Interviewer: How does a small helical binder grip a helical surface where exposed hydrophobic side chains lie among charged and polar ones? The target is a Ska2 N-terminal domain-containing protein from Cucujiformia.

The target sequence is: MKAEMEQAVEDLESKMKQTDERMDTLALQVSNIEDDLFSESGEQVEVNVLLKSVGEVRDNYQNLRKELMEVQDLQKQLSTSLHTQLTLMQTQFKMLKEKLPQPPKKQDGQASGNCRNGSATSDK

The starting binder, with 73 residues, is: DDDDDDDDELAEKLAAADAAFEEFKASVDRVLATNMRIRNNGDYTKEGGDEIKEASDENKEAARRFMEAVKSL

Co-folded model of the target and the binder:
Amino acid sequence: MKAEMEQAVEDLESKMKQTDERMDTLALQVSNIEDDLFSESGEQVEVNVLLKSVGEVRDNYQNLRKELMEVQDLQKQLSTSLHTQLTLMQTQFKMLKEKLPQPPKKQDGQASGNCRNGSATSDK
Amino acid sequence: DDDDDDDDELAEKLAAADAAFEEFKASVDRVLATNMRIRNNGDYTKEGGDEIKEASDENKEAARRFMEAVKSL
């Protein structure tokens, strides 16, 4: 019983660490999208240069869209993973509570063996 | 009645663990909501990354408090 509780705690901790790593990766990738978008921002564009660069801008836009799709896939995987892990953790926590010695709920017959001196039990 | 101080202490620890789990669940909901808002609004900016980081940090702390409460059972 205690060993099963310790295993359940270790399982929860491991899943939480995996989720933490995914959240750190997501936060970094979201922040990097802005940097990638403006990586060539130091050049002030004159009209003549703008016309020459239309094709290059289109290519950069297409690369940015691809990068964004990868981030959005990670967001979707994270959402699915968090929902699954929360449900699993809720189930494991419920099972862990069921394995503990239960505190008396009011008049629990399971504690009747202790009631040999329990003339004061029911008035609580 | 002091004959079941262990039962009272277990009940308090269980209530604390339940409360910590609810805080952990709320922190997961905040991460999911932040993630959804960024995706739906296209807020792929440094501010959006900071918001996910903040929600992630809150979730990590709530998870830590939940694990501590469970270990104390």
């Amino acid at each position: 019983m205690k060993a099963e509780m310790e295993q359940a705690v270790e399982d929860l901790e491991s899943k939480m660490k995996q989720t933490d790593e995914r959240m750190d990766t997501l936060a970094l990738q979201v922040s990097n999208i802005e940097d990638d978008l403006f990586s060539e921002s130091g050049e002030q564009v004159e009209v003549n240069v703008l016309l020459k660069s239309v094709g290059e801008v289109r290519d950069n836009y297409q690369n940015l869209r691809k990068e964004l799709m990868e981030v959005q896939d990670l967001q979707k995987q994270l959402s699915t993973s968090l929902h699954t892990q929360l449900t699993l953790m809720q189930t494991q926590f419920k099972m862990l509570k069921e394995k503990l010695p239960q505190p008396p709920k009011k008049q629990d017959g399971q504690a009747s063996g202790n009631c040999r001196n329990g003339s004061a039990t029911s008035d609580k | 009645d002091d004959d079941d101080d262990d039962d009272d202490e277990l009940a308090e620890k269980l209530a604390a663990a339940d409360a910590a789990f609810e805080e952990f669940k709320a922190s997961v909901d905040r991460v999911l909501a932040t993630n959804m808002r960024i995706r739906n609004n296209g807020d792929y900016t440094k501010e959006g990354g900071d918001e996910i980081k903040e929600a992630s940090d809150e979730n990590k702390e709530a998870a830590r408090r939940f694990m501590e409460a469970v270990k104390s059972l």

Designer: It has to cover the hydrophobic groups while leaving the polar ones partners or water. Every structure and every shift in binding here is computed, not measured. Each variant changes the incumbent, meaning the best binder so far.

Interviewer: Take Asp18→Gly/Lys25→Leu/Lys46→Gln. The binder's Asp18 forms a salt bridge with target Lys97, Lys25 rests on target Leu86, and Lys46 contacts target Glu34 and pairs with Asp35. Can I order this without losing binding?

Designer: No, binding likely drops, and the model cannot place the variant reliably. Both salt bridges lose their charged binder partner, and glycine may loosen the first helix, but the causes cannot be separated.

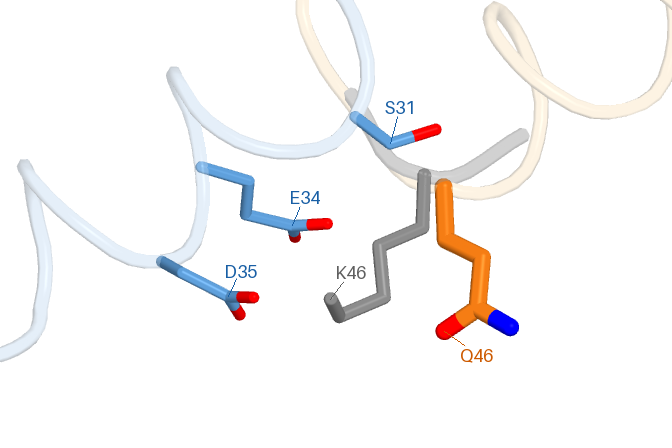
Lys46→Gln, laid onto the earlier pose near target Glu34 and Asp35, with the old side chain gray, the new one orange and target residues blue. The close-ups each come from a single predicted structure, whose polar contacts are dashed; the text follows the consensus of the predictions, so the two can differ.

Interviewer: In Arg39→Lys/Tyr44→Ala, Arg39 hydrogen-bonds to the backbone of target Gln72. Tyr44, in the binder's loop, lies against target Val30, Ile33, Leu68 and Val71 and hydrogen-bonds to Gln72 and Gln75. Stronger binder, weaker, or no change?

Designer: Weaker, by prediction, with no dependable pose. Alanine can replace neither the ring nor its hydroxyl, which makes it my main suspect, although Lys39 may contribute.

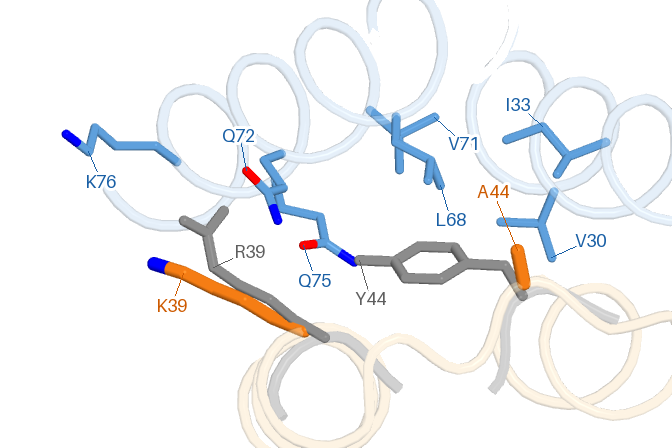
Tyr44→Ala and Arg39→Lys, with target Val30, Ile33, Leu68, Val71, Gln72 and Gln75.

Interviewer: How does binding shift with Leu14→Asn/Ile38→Lys/Ala63→Val? Leu14 meets target Lys97 and Pro103, Ile38 grazes Gln75, and Ala63 touches Met16.

Designer: It shifts downward in the prediction, and the placement is uncertain. Swapping hydrophobic side chains for polar ones at 14 and 38 could be costly, but neither is isolated.

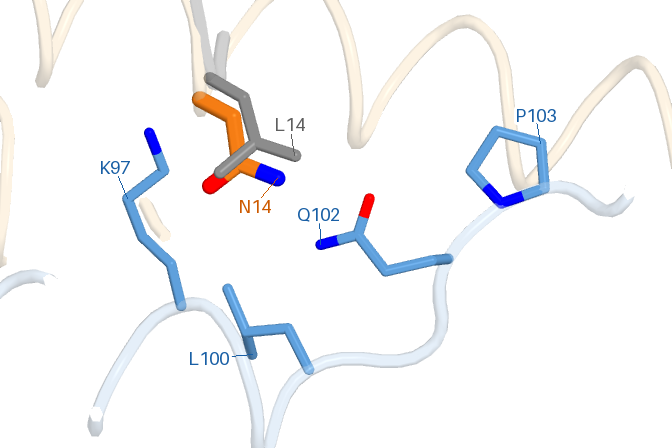
Leu14→Asn, with target Lys97, Leu100, Gln102 and Pro103.

Interviewer: Asn59, in the binder's second helix, sits against target Met23. Does Asn59→His improve on the incumbent?

Designer: Yes, predicted binding improves, and this becomes the incumbent. Histidine contacts the same Met23. Its ring may cover the methionine better than a small amide does, though no new partner explains the gain.

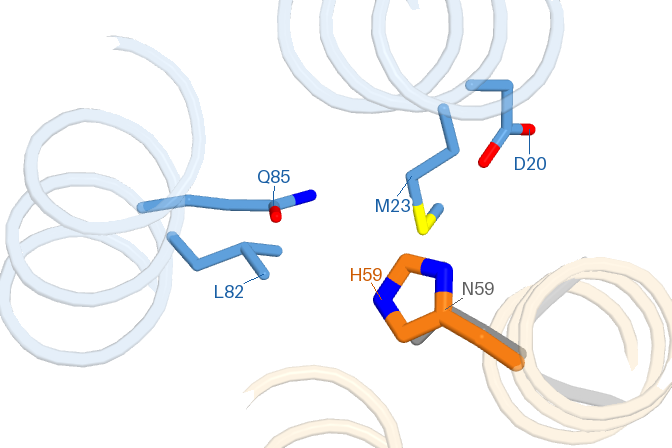
Asn59→His, with target Asp20, Met23, Leu82 and Gln85.

Interviewer: Is the interaction likely to be reinforced by Ala63→Val alone, where alanine touches target Met16?

Designer: No, it is likely left as is, so the incumbent stays. Valine still meets Met16, while binder Phe21 loses touch with target Leu86. This suggests valine was not the main trouble in the earlier triple change.

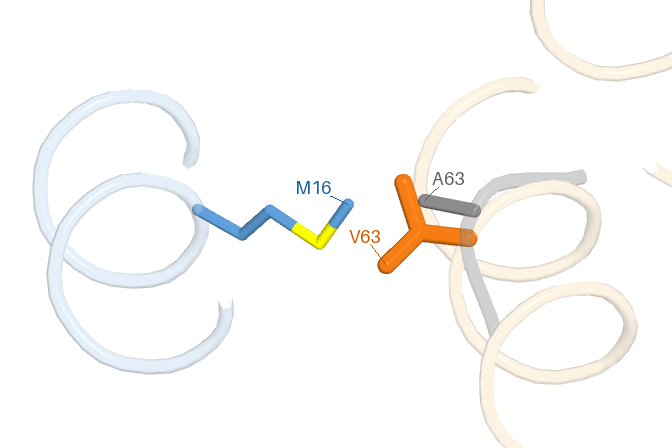
Ala63→Val beside target Met16.

Interviewer: I need something at least as good as the incumbent. Tyr44 has its hydrophobic patch and bonds to target Gln72 and Gln75, while Met67 lies on target Val9, Leu12, Glu13, Met16 and Met89. Does Tyr44→Phe/Met67→Phe clear that bar?

Designer: No, it is predicted to fall short. Phe67 keeps methionine's partners, and Phe44 keeps the hydrophobic patch but loses the bonds to both glutamines. The missing hydroxyl is a plausible cause, though a poorer fit at 67 remains possible.

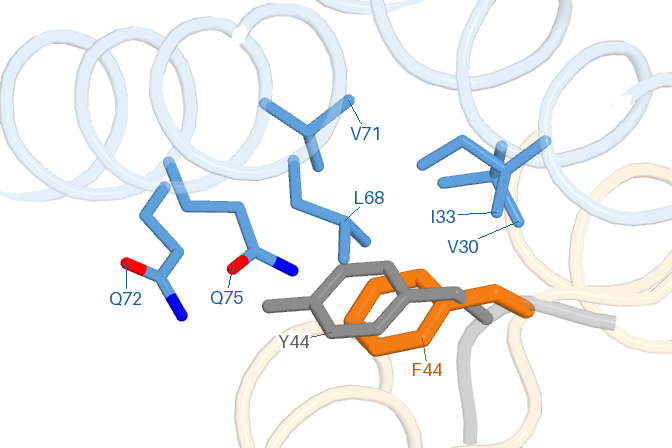
Tyr44→Phe, with target Val30, Ile33, Leu68, Val71, Gln72 and Gln75.

Interviewer: Ser56 touches target Met23, and Ala63 still touches Met16. Can I order Ser56→Tyr/Ala63→Leu without worrying about binding?

Designer: Yes, binding should improve, and both changes carry forward. Tyr56 spreads over target Thr19, Asp20 and Met23 and hydrogen-bonds to Asp20. Leu63 reaches Leu12 as well as Met16, and binder Lys60 gains a salt bridge to Asp20. The larger side chains probably fill spare room, though I cannot divide the credit.

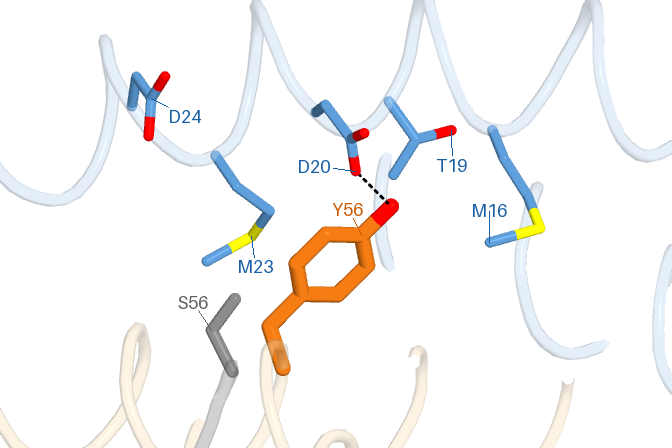
Ser56→Tyr, with target Met16, Thr19, Asp20, Met23 and Asp24.

Interviewer: Gly48, early in the second helix, only brushes target Val30. Which bin for Gly48→Leu: stronger, weaker or unchanged?

Designer: A much weaker binder, as computed. Leucine finds no lasting partner, and binder Tyr44 loses its hydrogen bond to target Gln75. Perhaps glycine's small size or backbone freedom helps position the neighboring loop.

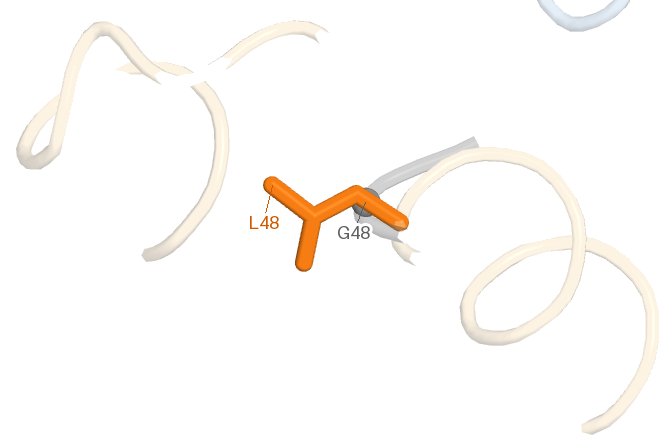
Gly48→Leu, with no target residue close enough to be drawn.

Interviewer: Now Asp18→Ala/Gly48→Leu/Lys60→Ser. Asp18 touches target Phe93 and pairs with Lys97, Gly48 skims Val30, and Lys60 touches Met16 and pairs with Asp20. Does binding shift?

Designer: It shifts sharply downward in the model, which finds no trustworthy arrangement. Leu48 is damaging by itself, so this says little about what the lost salt bridges are worth.

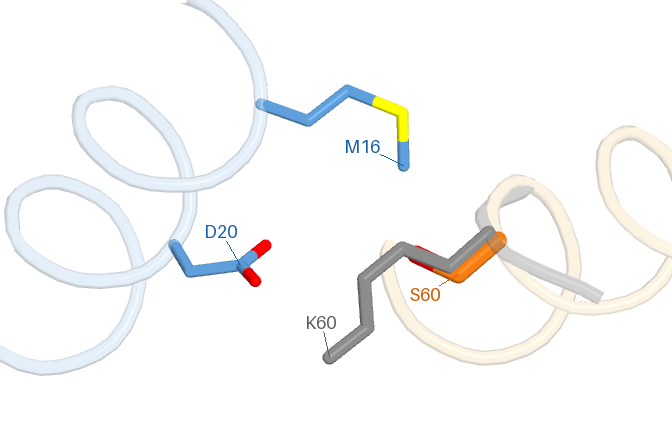
Lys60→Ser, laid onto the earlier pose beside target Met16 and Asp20.

Interviewer: In Phe24→Tyr/Lys46→Arg/Arg64→Asp, Phe24 lies on target Leu86 and Met89, Lys46 makes a backbone hydrogen bond with Glu34, and Arg64 has no stable partner. Is binding improved?

Designer: Yes, predicted binding improves greatly, making this the incumbent, and the binder settles into a different pose. Tyr24 keeps the ring's contacts and adds a hydrogen bond to target Gln85. Arg46 now meets target Lys17 and Asp20 and forms a salt bridge with Glu21, while Asp64 stays unengaged. Binder Tyr44 leaves Val30 and Ile33 and joins binder Ile38 on target Met16. The new polar pairings may favor this arrangement, but no single change can claim the gain.

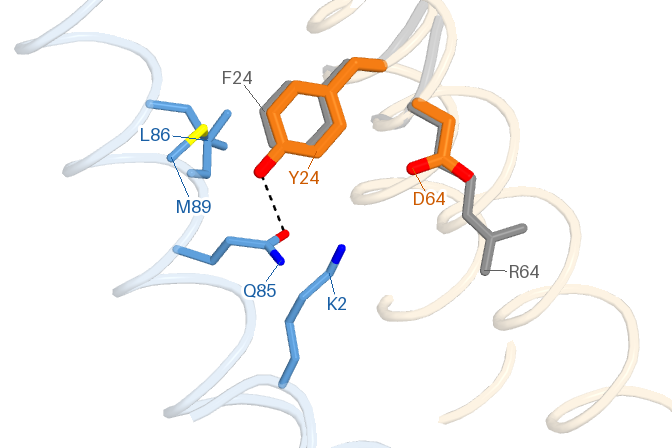
Phe24→Tyr and Arg64→Asp, with the old binder laid onto the new pose and target Lys2, Gln85, Leu86 and Met89.

Interviewer: Here Leu14 rests on target Lys97, Asp18 contacts Phe93 and pairs with Lys97, and Leu73 grazes Leu96 and Leu100. Would Leu14→Tyr/Asp18→Glu/Leu73→Val reinforce the interaction?

Designer: No, it is likely undermined. Tyr14 adds target Leu100, Pro103 and a hydrogen bond to the Pro101 backbone. Glu18 keeps the salt bridge but leaves Phe93, and Val73 only skims Leu100. The contacts give no clear explanation, and more of them need not mean a better design.

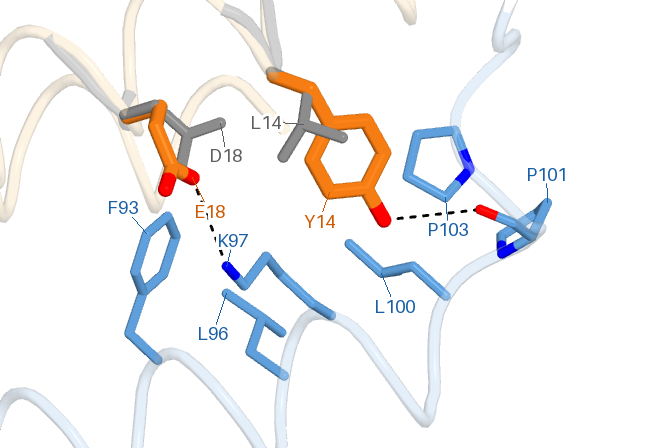
Leu14→Tyr and Asp18→Glu, with the old binder laid onto the new pose and target Phe93, Lys97, Leu100, Pro101 and Pro103.

Interviewer: Gly49 is just within reach of target Glu13 and Met16, and Phe66 lies against Met89 and Phe93. Does Gly49→Arg/Phe66→Asn at least match the incumbent?

Designer: No, it falls far short in the prediction. Asn66 hardly reaches Met89, Arg49 lands on target Met23, and binder Tyr44 loses its bond to Gln72. A small amide is probably a poor cover for that hydrophobic patch, and arginine's bulk may also disturb the fit.

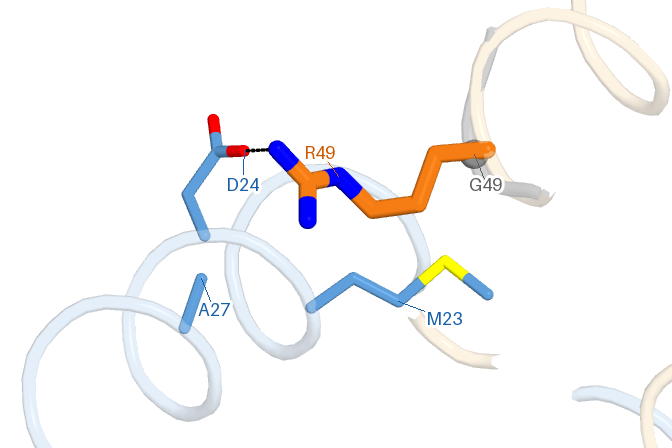
Gly49→Arg, with the old binder laid onto the new pose and target Met23, Asp24 and Ala27.

Interviewer: Lys53 lies along target Val9 and Glu13. Is Lys53→Met safe to order?

Designer: No, binding likely drops. Methionine holds no consistent contact. Lysine offers both a hydrocarbon stem and a positive tip, which may suit this acidic stretch even without a defined salt bridge.

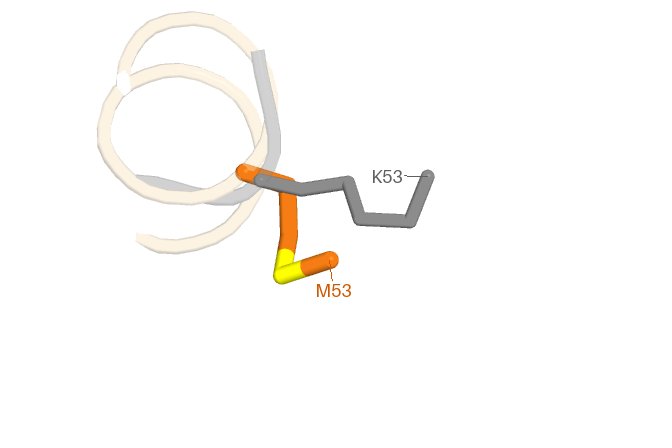
Lys53→Met, with the old binder laid onto the new pose and no target residue near enough to show.

Interviewer: Ile38 now sits against target Met16. Is Ile38→Asn stronger, weaker or no different?

Designer: Weaker, according to the model. Asparagine only brushes Met16 and Gln75, and binder Asn35 loses a backbone hydrogen bond to Gln75. I infer that the methionine prefers a hydrophobic neighbor here.

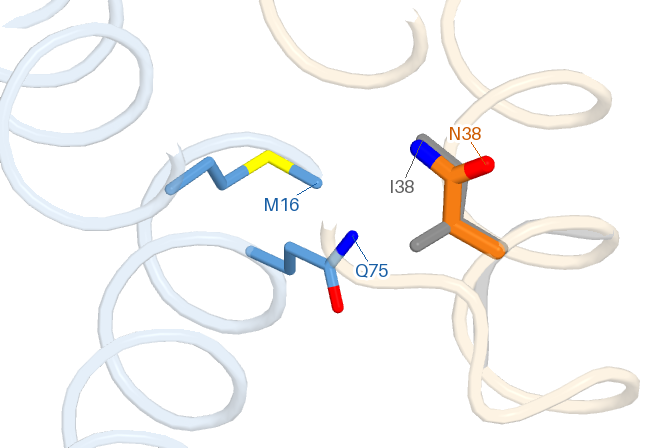
Ile38→Asn, with target Met16 and Gln75.

Interviewer: In this pose Tyr56 covers target Met5, Glu6 and Val9. How does binding shift with Tyr56→Phe?

Designer: Predicted binding hardly shifts, so tyrosine stays. Phenylalanine keeps those partners and adds target Leu78. The ring seems to do the work here, with the hydroxyl dispensable.

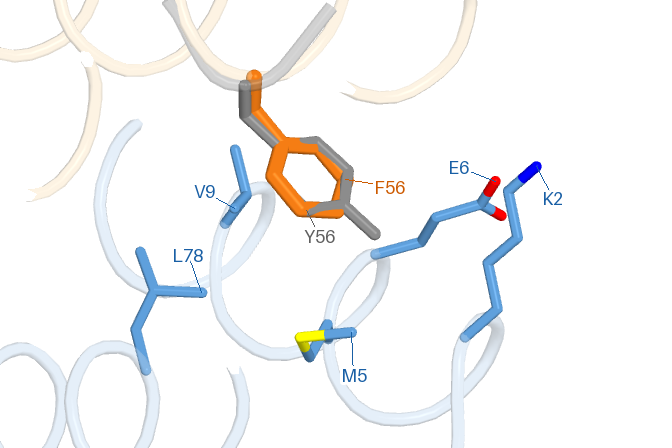
Tyr56→Phe, with target Lys2, Met5, Glu6, Val9 and Leu78.

Interviewer: Consider Asp18→Glu/Arg46→Ala/Gly49→Ser. Asp18 engages target Phe93 and Lys97, Arg46 engages Lys17, Asp20 and Glu21, and Gly49 grazes Glu13 and Met16. Is this an improvement?

Designer: No, predicted binding is on a par, and the incumbent remains. Glu18 keeps both partners, Ser49 settles against Glu13 and Met16, and Ala46 retains only the backbone hydrogen bond with Asp20. Arginine's salt bridge therefore looks dispensable, unless the other changes compensate.

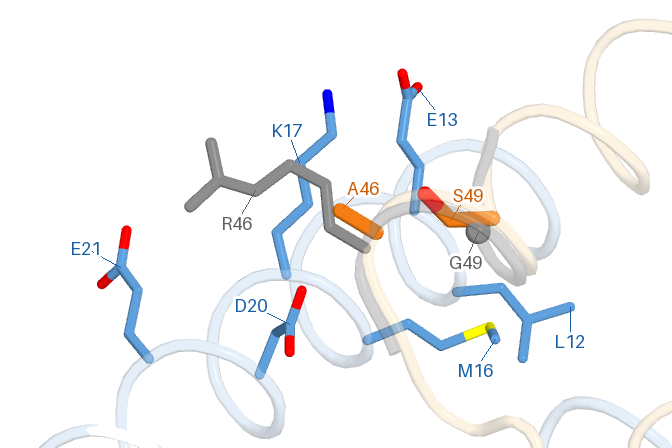
Arg46→Ala and Gly49→Ser, with target Glu13, Met16, Lys17, Asp20 and Glu21.

Interviewer: Asp7, early in the first helix, has no regular target contact, while Asp18 meets target Phe93 and Lys97. Is Asp7→Pro/Asp18→Glu likely to reinforce the interaction?

Designer: No, it is likely undermined badly. Pro7 stays unengaged and Glu18 keeps its partners, yet the distant binder residues Ile38 and Tyr44 both leave target Met16. Since Glu18 is tolerated in the previous variant, I suspect proline disturbs the helix, though it is never tested alone.

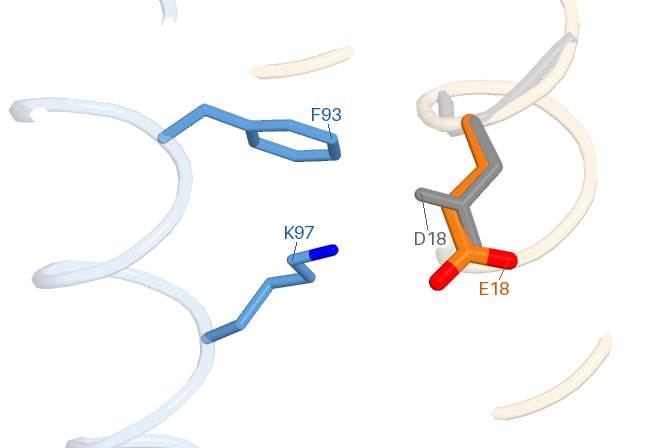
Asp18→Glu, with the old binder laid onto the new pose and target Phe93 and Lys97.

Interviewer: Which design comes out best overall?

Designer: The one carrying Phe24→Tyr/Lys46→Arg/Ser56→Tyr/Asn59→His/Ala63→Leu/Arg64→Asp. It is predicted to bind far better than the start, with a confidently modelled interface.

Its sequence is: DDDDDDDDELAEKLAAADAAFEEYKASVDRVLATNMRIRNNGDYTREGGDEIKEAYDEHKEALDRFMEAVKSL

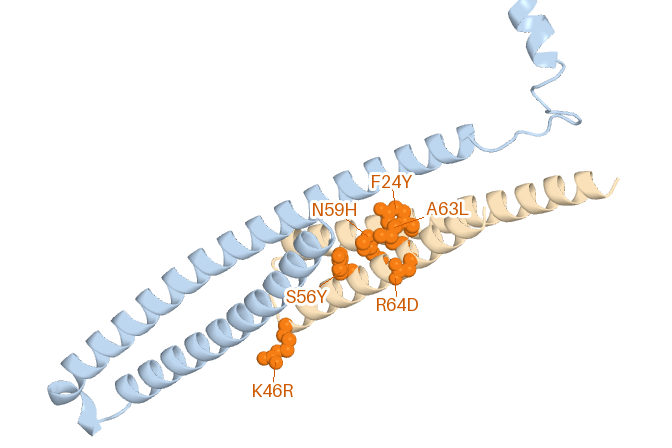
The whole final complex, with the target pale blue, the binder pale orange and side chains that differ from the start as orange spheres.

Interviewer: What does this target want from a binder?

Designer: The predictions favor hydrophobic cover for target Leu82, Leu86, Met89 and Phe93, supplied by binder Phe21, Tyr24, Val31, Leu32, Leu63, Phe66 and Val70. They favor rings with polar groups where glutamines border that surface: binder Tyr24 and His59 bond to target Gln85, and Tyr44 to Gln72 and Gln75.

Along the target's N-terminal helix, they favor a hydrophobic residue at binder position 38 against Met16, lysine at 53 beside Glu13, and an aromatic ring at 56 over Met5 and Val9. An acid at binder position 18 pairs with target Lys97, while the side chain at 46 seems negotiable.

They argue against leucine in place of binder Gly48 and asparagine at 38. On less direct evidence, they also discourage removing the Tyr44 hydroxyl, making position 66 small and polar, putting arginine at 49, or introducing proline at 7.